The target was the Retrotrans_gag domain-containing protein from Echinostoma caproni.

Target sequence: MDHESSSVQLALFRHTIGPDALRVINGFTYSPDEDRTDWQVVMAKMERYCLGESNETFERYIFNQRKQQHGEPLNTFVLELKSLAGSCNFCACLEESLIRDRFVVGLRDSAMVKRLLKIPKLTLKQCIDICRSE

Starting nanobody, numbered sequentially along the chain: QVQLVESGGGLVQAGASLRLSCAASGSLFYFRYGYMGWYRQAPGKQRELVAAIYGASGGTNYADSVKGRFTISRDRAKNMVYLQMNSLKPEDTAVYYCNFKPYYLPEGDDSWGQGTQVTVSS

Structure prediction before any mutation:
């Protein structure tokens, strides 16, 4: 078994497990740089699921802890927030405004935060554009 | 909780290449929810950032002195971070440290490796 290819090992595993476990595996989400046919990737996700790891509350907790790090480029901070939000299961109608709010709360430059908070109907695009003009 | 082990250092001639590796492990290591960096410290100098890679986006940041010569990359499935160092100069001689800073812990609770020596001779 250890000498089989990853795809063959995964196929054998899927064939031998029960329907409830198969439903769980089929429901896993994968990042663009994760290979869903890689046995090691699938097993790592199954272990986290069996341990009760990763949930909406945890993802939202991480999102709400995210602050701009010292030296972190503004564009990286925005992309980080967008990626984290994508795992939070936010309502599509609210997602951009929640990202905007986290961006403002997480900025290192408190003077910029005060400036942004004075703008009525502030958009995420405005946040980014104004911070870049600095 | 988070353990970082560097490897790949050594003695090379100027112009050569080296690839450093950092293996991350531990019950609280979640690469997506933090960022990893390579720092270096030459004798008598302060530790300085060389390169960073941010966990959620994969975005990178480099010190000006290494731009175009060094590349930071990662393997998320294996919890590995790499520093490819090309066109090495004697000025690159230092102990190189891997660092992980989680977003979910207070500032200053970084994890550090033990370091790996890189020596570049002329």

Nothing was tested at the bench, so every structure and every effect on binding is a prediction.

## Round 1: Y104D

For the Y104D variant, the predicted binding affinity improved. In the binder's CDR3, Y104 had rested against the target's I62. The smaller aspartate kept that contact and also met Y61 on the same target helix. The position evidently did not need an aromatic ring, and a short side chain may have let the loop settle more comfortably. This variant became the reference, the design on which further edits were made.

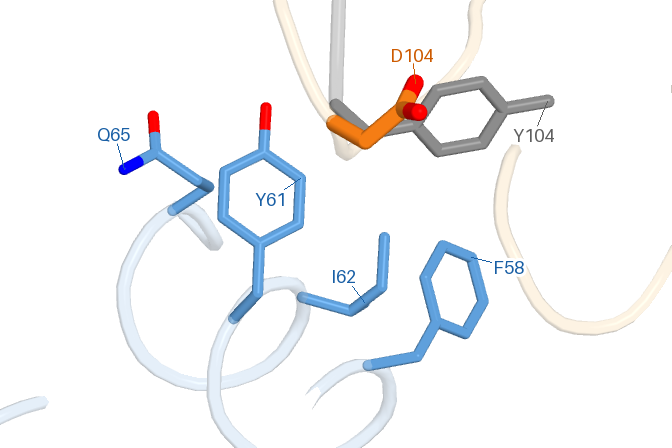
Y104D beside target F58, Y61, I62 and Q65, with the old side chain in gray, the new one in orange and target residues in blue. Dashes in these pictures mark polar contacts in a single prediction; some don't hold up in repeat predictions, and the text doesn't count them.

## Round 2: G55K, A56Y and L105S

Swapped into the reference, G55K, A56Y and L105S sharply impaired predicted binding. The variant could not be placed reliably on the target.

In the reference's CDR2, G55 had grazed target E80, while A56 hydrogen-bonded through its backbone to target E80 and S83 and nestled against E80 and L84. L105, in CDR3, had no lasting contact. Larger side chains plausibly crowded the close-fitting CDR2 loop, though no single edit could be blamed. All three were dropped.

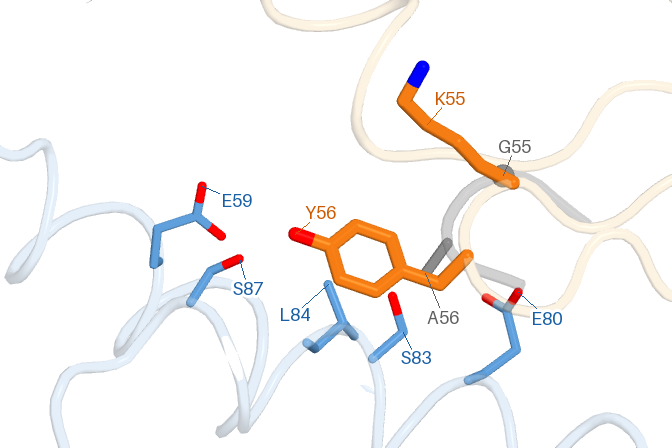
A56Y and G55K laid onto the reference pose, with target E59, E80, S83, L84 and S87.

## Round 3: K101Q

K101Q was predicted to leave the binder far less potent than the reference. K101, in CDR3, had only brushed target Q69, and the glutamine found no stable partner.

The bigger changes came further along the loop. Binder D104 left target Y61 and I62 for a salt bridge with K67, and binder L105 moved against target F58 and I62. This suggested that position 101 influenced how CDR3 sat, and that the new contacts were a poor trade for the old ones. The reference kept its lysine.

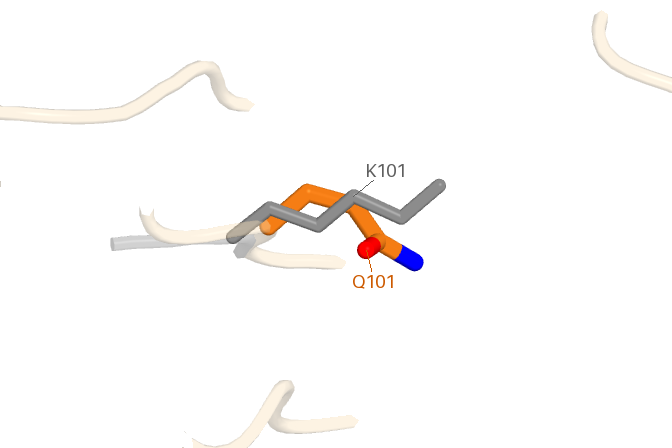
K101Q, with the old binder laid onto the new pose and no target residue close enough to draw.

## Round 4: G108E

For G108E, the computed verdict on binding was unfavorable. Neither glycine nor glutamate at this CDR3 position held a contact with the target, although the binder's pose shifted. The local contacts did not explain the decline, and the edit was set aside.

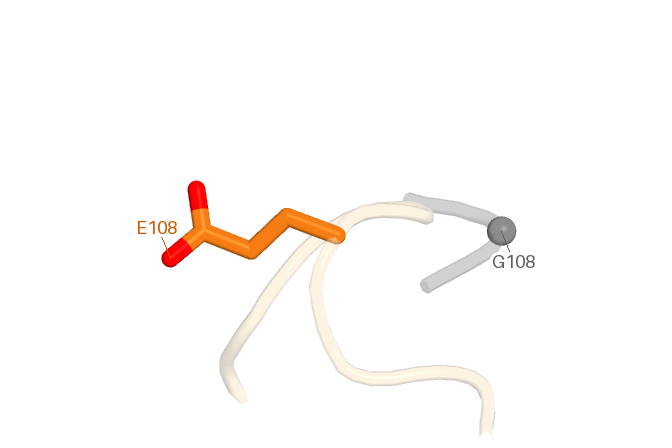
G108E, with the old binder laid onto the new pose and no target residue near enough to show.

## Round 5: S57G, G58K and L105I

Together, S57G, G58K and L105I made predicted binding much weaker, and no dependable bound structure emerged.

Binder S57, in CDR2, had lain against target L79 and E80, hydrogen-bonding to E80 through both its backbone and its side chain. Glycine removed the hydroxyl, a likely cost. However, lysine also added bulk where binder G58 had skimmed E80, and the effect of changing the noncontacting L105 could not be separated out. The reference stayed.

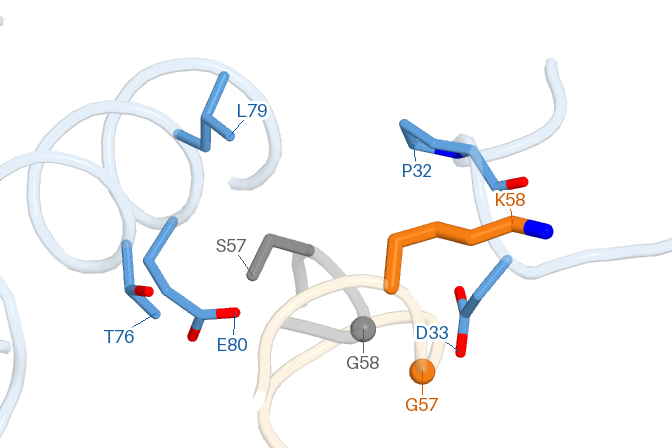
S57G and G58K laid onto the reference pose, with target P32, D33, T76, L79 and E80.

## Round 6: Y33Q, Y54W and Y103F

Adding Y33Q, Y54W and Y103F to the binder was expected to weaken binding greatly. The model found no convincing way to seat the variant.

All three tyrosines had been well engaged. Y33, in CDR1, lay against target F58, E59 and I62 and hydrogen-bonded to E59. Y54, in CDR2, covered target Q69, E72, T76 and E80. Y103, in CDR3, touched target I62 and R66 and hydrogen-bonded to R66 and E80. The edits removed the first ring, enlarged the second and stripped the hydroxyl from the third. Any of these could have hurt, and none was kept.

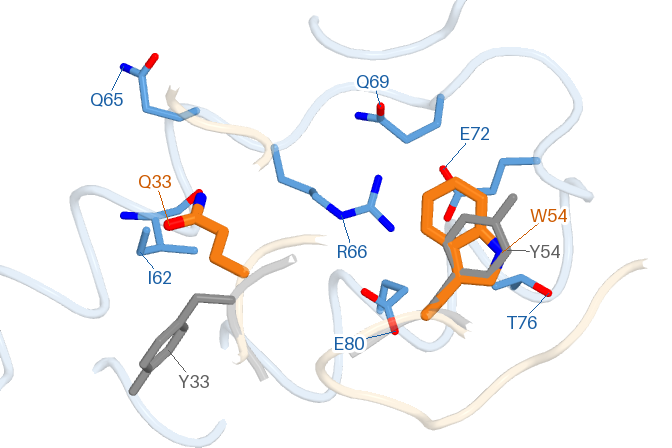
Y54W and Y33Q laid onto the reference pose, with target I62, Q65, R66, Q69, E72, T76 and E80.

## Round 7: G59A

For the G59A variant, modelled affinity held roughly steady. G59, in CDR2, had been only just in reach of target T76, and alanine made fuller contact with it. There appeared to be room for a methyl group but little to gain from one, so the reference retained glycine.

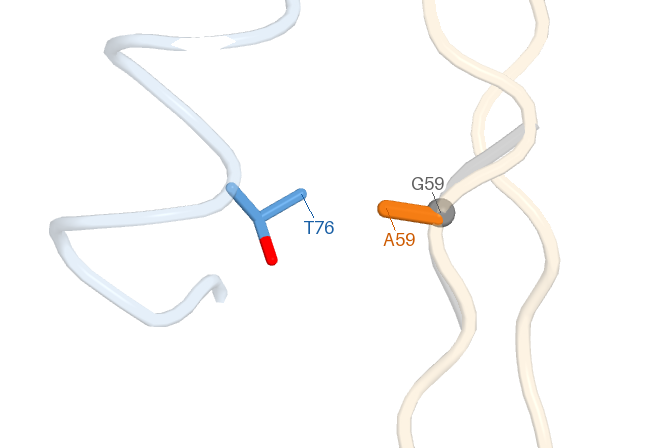
G59A beside target T76, with the old binder laid onto the new pose.

## Round 8: Y33H, G55L and S57T

Introduced into the reference, Y33H, G55L and S57T severely impaired computed binding, leaving the variant's position on the target uncertain.

Histidine offered a shorter reach than Y33 toward target F58, E59 and I62. Leucine added bulk where G55 had approached target E80. Threonine preserved the hydroxyl of S57 but added a branch beside target L79 and E80. Crowding in CDR2 and a poorer fit in CDR1 were both plausible, and the set was discarded.

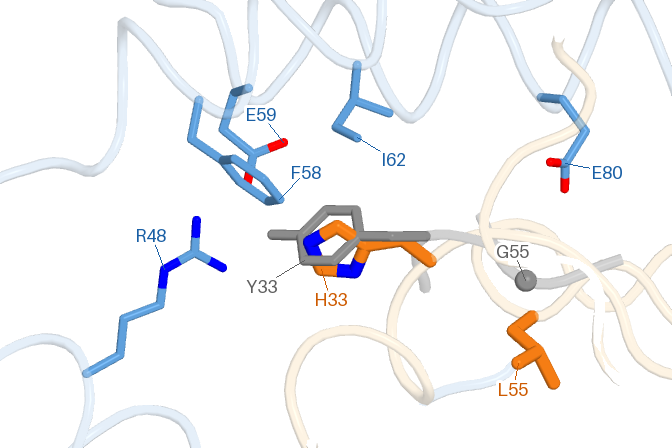
Y33H and G55L laid onto the reference pose, with target R48, F58, E59, I62 and E80.

## Round 9: S57R

S57R rendered the binder much less potent in the prediction, with no trustworthy complex. Arginine might seem a natural partner for the acidic target E80, but serine had already been hydrogen-bonding to it at close range while fitting against L79. The long side chain probably could not reproduce that geometry. This single edit showed that position 57 was sensitive in its own right, and serine stayed.

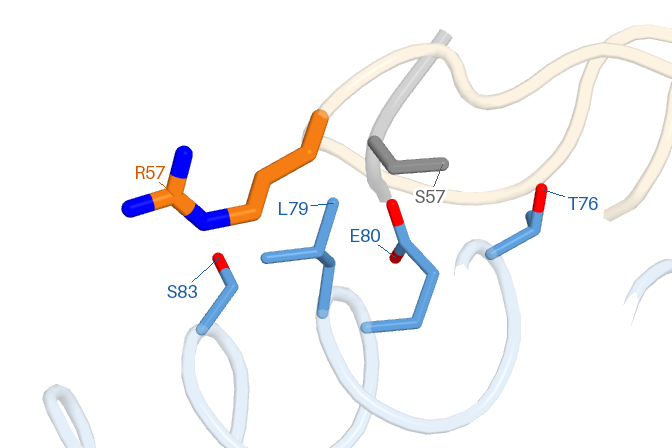
S57R with target T76, L79, E80 and S83.

## Round 10: A56K

Looking at A56K, the predicted binding verdict was strongly unfavorable, and the binder had no well-defined placement. A56 had sat against target E80 and L84, close enough for its backbone to bond to E80 and S83. Lysine likely needed more room than this spot allowed, which also fitted the earlier result for the variant containing A56Y. The edit was not retained.

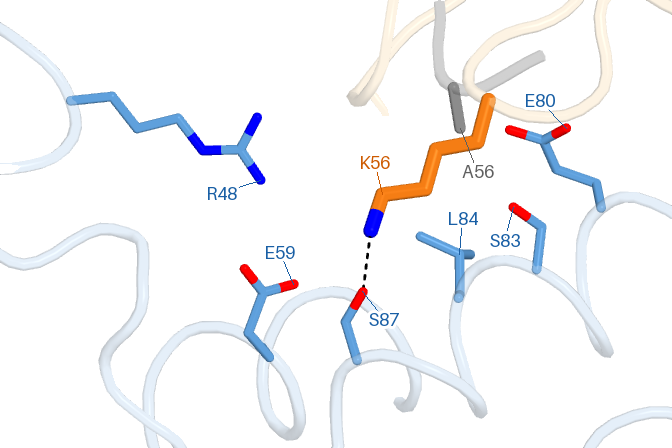
A56K with target R48, E59, E80, S83, L84 and S87.

## Round 11: Y54E

Y54E made modelled binding far weaker, and no credible bound arrangement was found. The ring of binder Y54 had spanned the target's loop residues Q69 and E72 and helix residues T76 and E80. Glutamate gave up that broad surface and brought a negative charge near two acidic residues. Lost packing and repulsion could both have contributed, and the tyrosine remained.

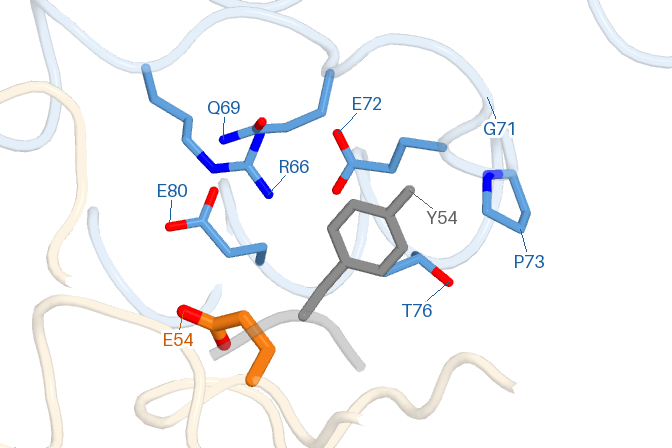
Y54E with target R66, Q69, G71, E72, P73, T76 and E80.

## Round 12: A56G

Putting A56G into the binder was expected to loosen binding drastically, and the resulting complex was too uncertain to interpret. Glycine could in principle still make the backbone bonds to target E80 and S83, but it lacked the methyl group that had met E80 and L84, and it would make the loop more flexible. With both larger and smaller replacements faring badly, alanine seemed closely matched to the space. It stayed in the reference.

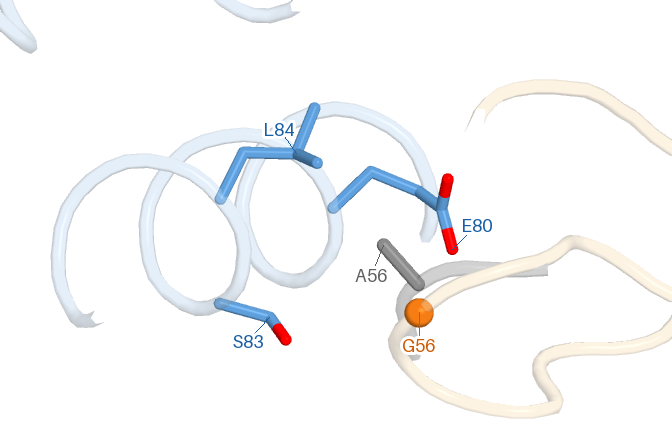
A56G laid onto the reference pose, with target E80, S83 and L84.

## Round 13: Y35T, K101Q and G108E

For the variant combining Y35T, K101Q and G108E, predicted affinity improved. In CDR1, Y35 had leaned on target Q69, whereas threonine hydrogen-bonded to it, a natural pairing of hydroxyl and amide. Q101 only brushed Q69, as lysine had, and binder E108 still had no lasting contact. Elsewhere in CDR3, D104 gained a hydrogen bond to target Y61, and E107 gained one to the backbone of target H70.

K101Q and G108E had each been predicted to hurt alone, so their effects appeared to depend on context. Y35T was never tested by itself, and the gain could be credited only to the combination. All three edits entered the new reference.

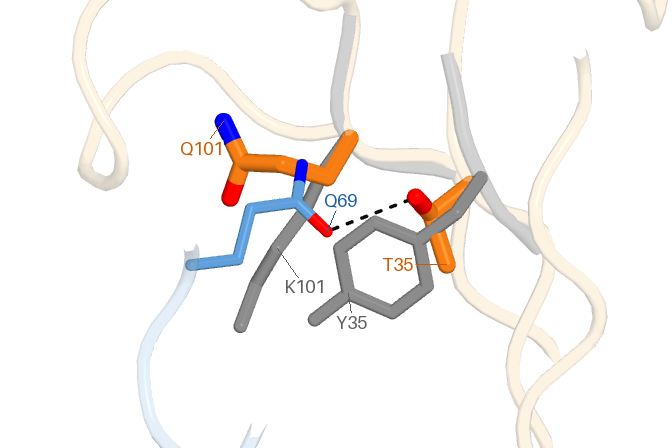
Y35T and K101Q with target Q69, the old binder laid onto the new pose.

## Round 14: S27T, Y33F and E107F

Swapped into this reference, S27T, Y33F and E107F greatly reduced predicted binding. Position 27, in CDR1, stayed out of steady contact. F33 kept the tyrosine's contacts with target F58, E59 and I62 and added L84, but could not hydrogen-bond to E59.

Binder E107 had bonded to the backbone of target H70 and formed a salt bridge with target R108. Phenylalanine lost both and rested on target Y61 instead, while binder D104 lost its hydrogen bond to Y61. The new nonpolar contacts apparently did not make up for the polar ones, though each edit's share was unknown. None was carried forward.

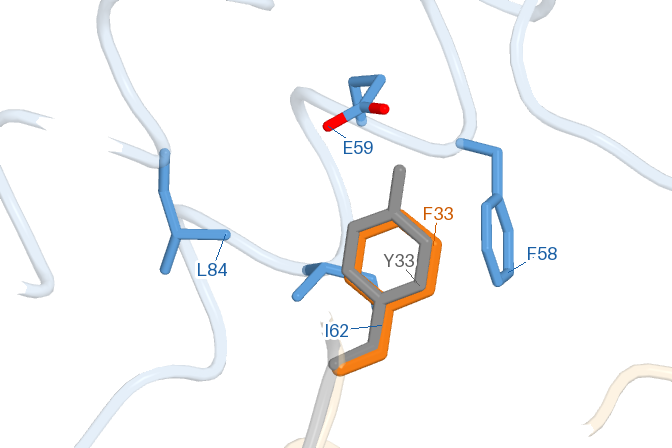
Y33F with target F58, E59, I62 and L84, the old binder laid onto the new pose.

## Round 15: Y54R, G58Q and Q101D

Y54R, G58Q and Q101D were predicted to make the binder far less potent, and its docking became unreliable. Arginine offered a charge complementary to target E72 and E80, but gave up the ring that had covered them and T76. As with Y54E, shape may have mattered more than charge. Still, the added bulk at binder position 58 near target E80, or the new charge at position 101 near target Q69, could also have been responsible. The reference was unchanged.

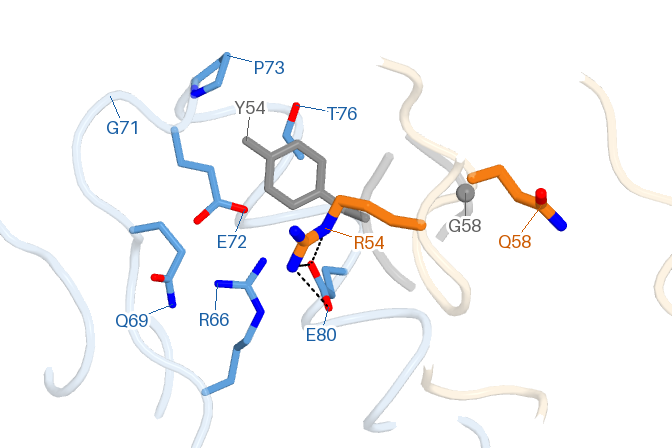
Y54R and G58Q with target R66, Q69, G71, E72, P73, T76 and E80.

## Round 16: G55H

For G55H, the computed verdict on binding was heavily unfavorable, with no clear bound position. Binder G55 had made only glancing contact with target E80, so little direct interaction was at stake. More likely, glycine allowed the close approach or backbone shape that neighboring A56 and S57 needed. That reading also fitted the variants containing G55K and G55L. Glycine was kept.

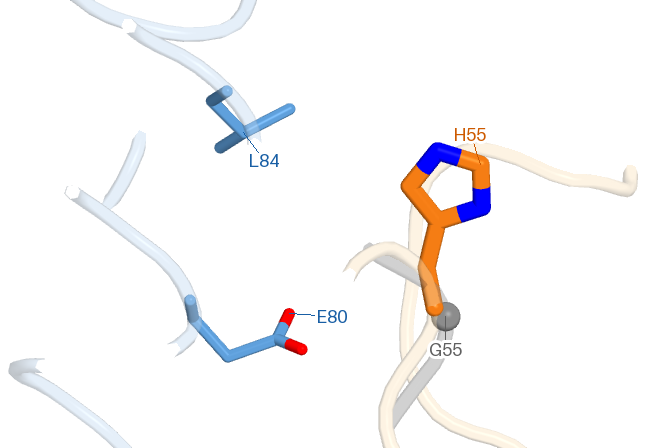
G55H laid onto the reference pose, with target E80 and L84.

## The best design and what the target wants

The best design came from round 13 and carried Y35T, K101Q, Y104D and G108E. Its predicted binding was far better than that of the start, and its interface was modelled with confidence.

Final sequence: QVQLVESGGGLVQAGASLRLSCAASGSLFYFRYGTMGWYRQAPGKQRELVAAIYGASGGTNYADSVKGRFTISRDRAKNMVYLQMNSLKPEDTAVYYCNFQPYDLPEEDDSWGQGTQVTVSS

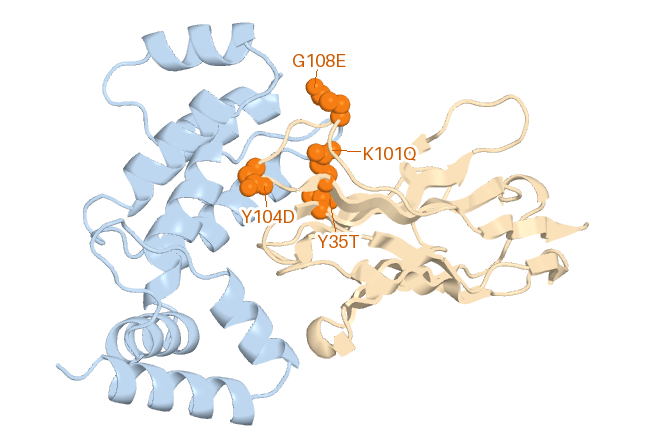
The whole final complex, with the target in pale blue, the binder in pale orange and side chains that differ from the start as orange spheres.

The predictions favor a compact CDR2 held against the target helix around E80. On the binder, that means a tyrosine ring at 54, glycine at 55, alanine at 56 and serine at 57. Position 59 tolerates alanine without clear benefit.

They also favor keeping binder Y33 and Y103, whose rings meet target I62 while their hydroxyls bond to target E59 and to R66 and E80, respectively, although neither was edited alone. Binder R32 bonds to target S83 and S87, and binder N61 meets target G71 and P73, but no alternatives were tried at either position.

The predicted gains came with smaller polar side chains: binder D104 against target Y61, I62 and Q65, and binder T35 at target Q69, the latter accompanied by Q101 and E108. The acidic binder E107 suits target R108 and the backbone of H70.

The predictions argue against bulk at binder positions 55 to 57, even when its charge complements target E80, and against removing the methyl at 56 or the ring at 54. They also caution against trading hydrogen bonds and salt bridges for extra nonpolar contact.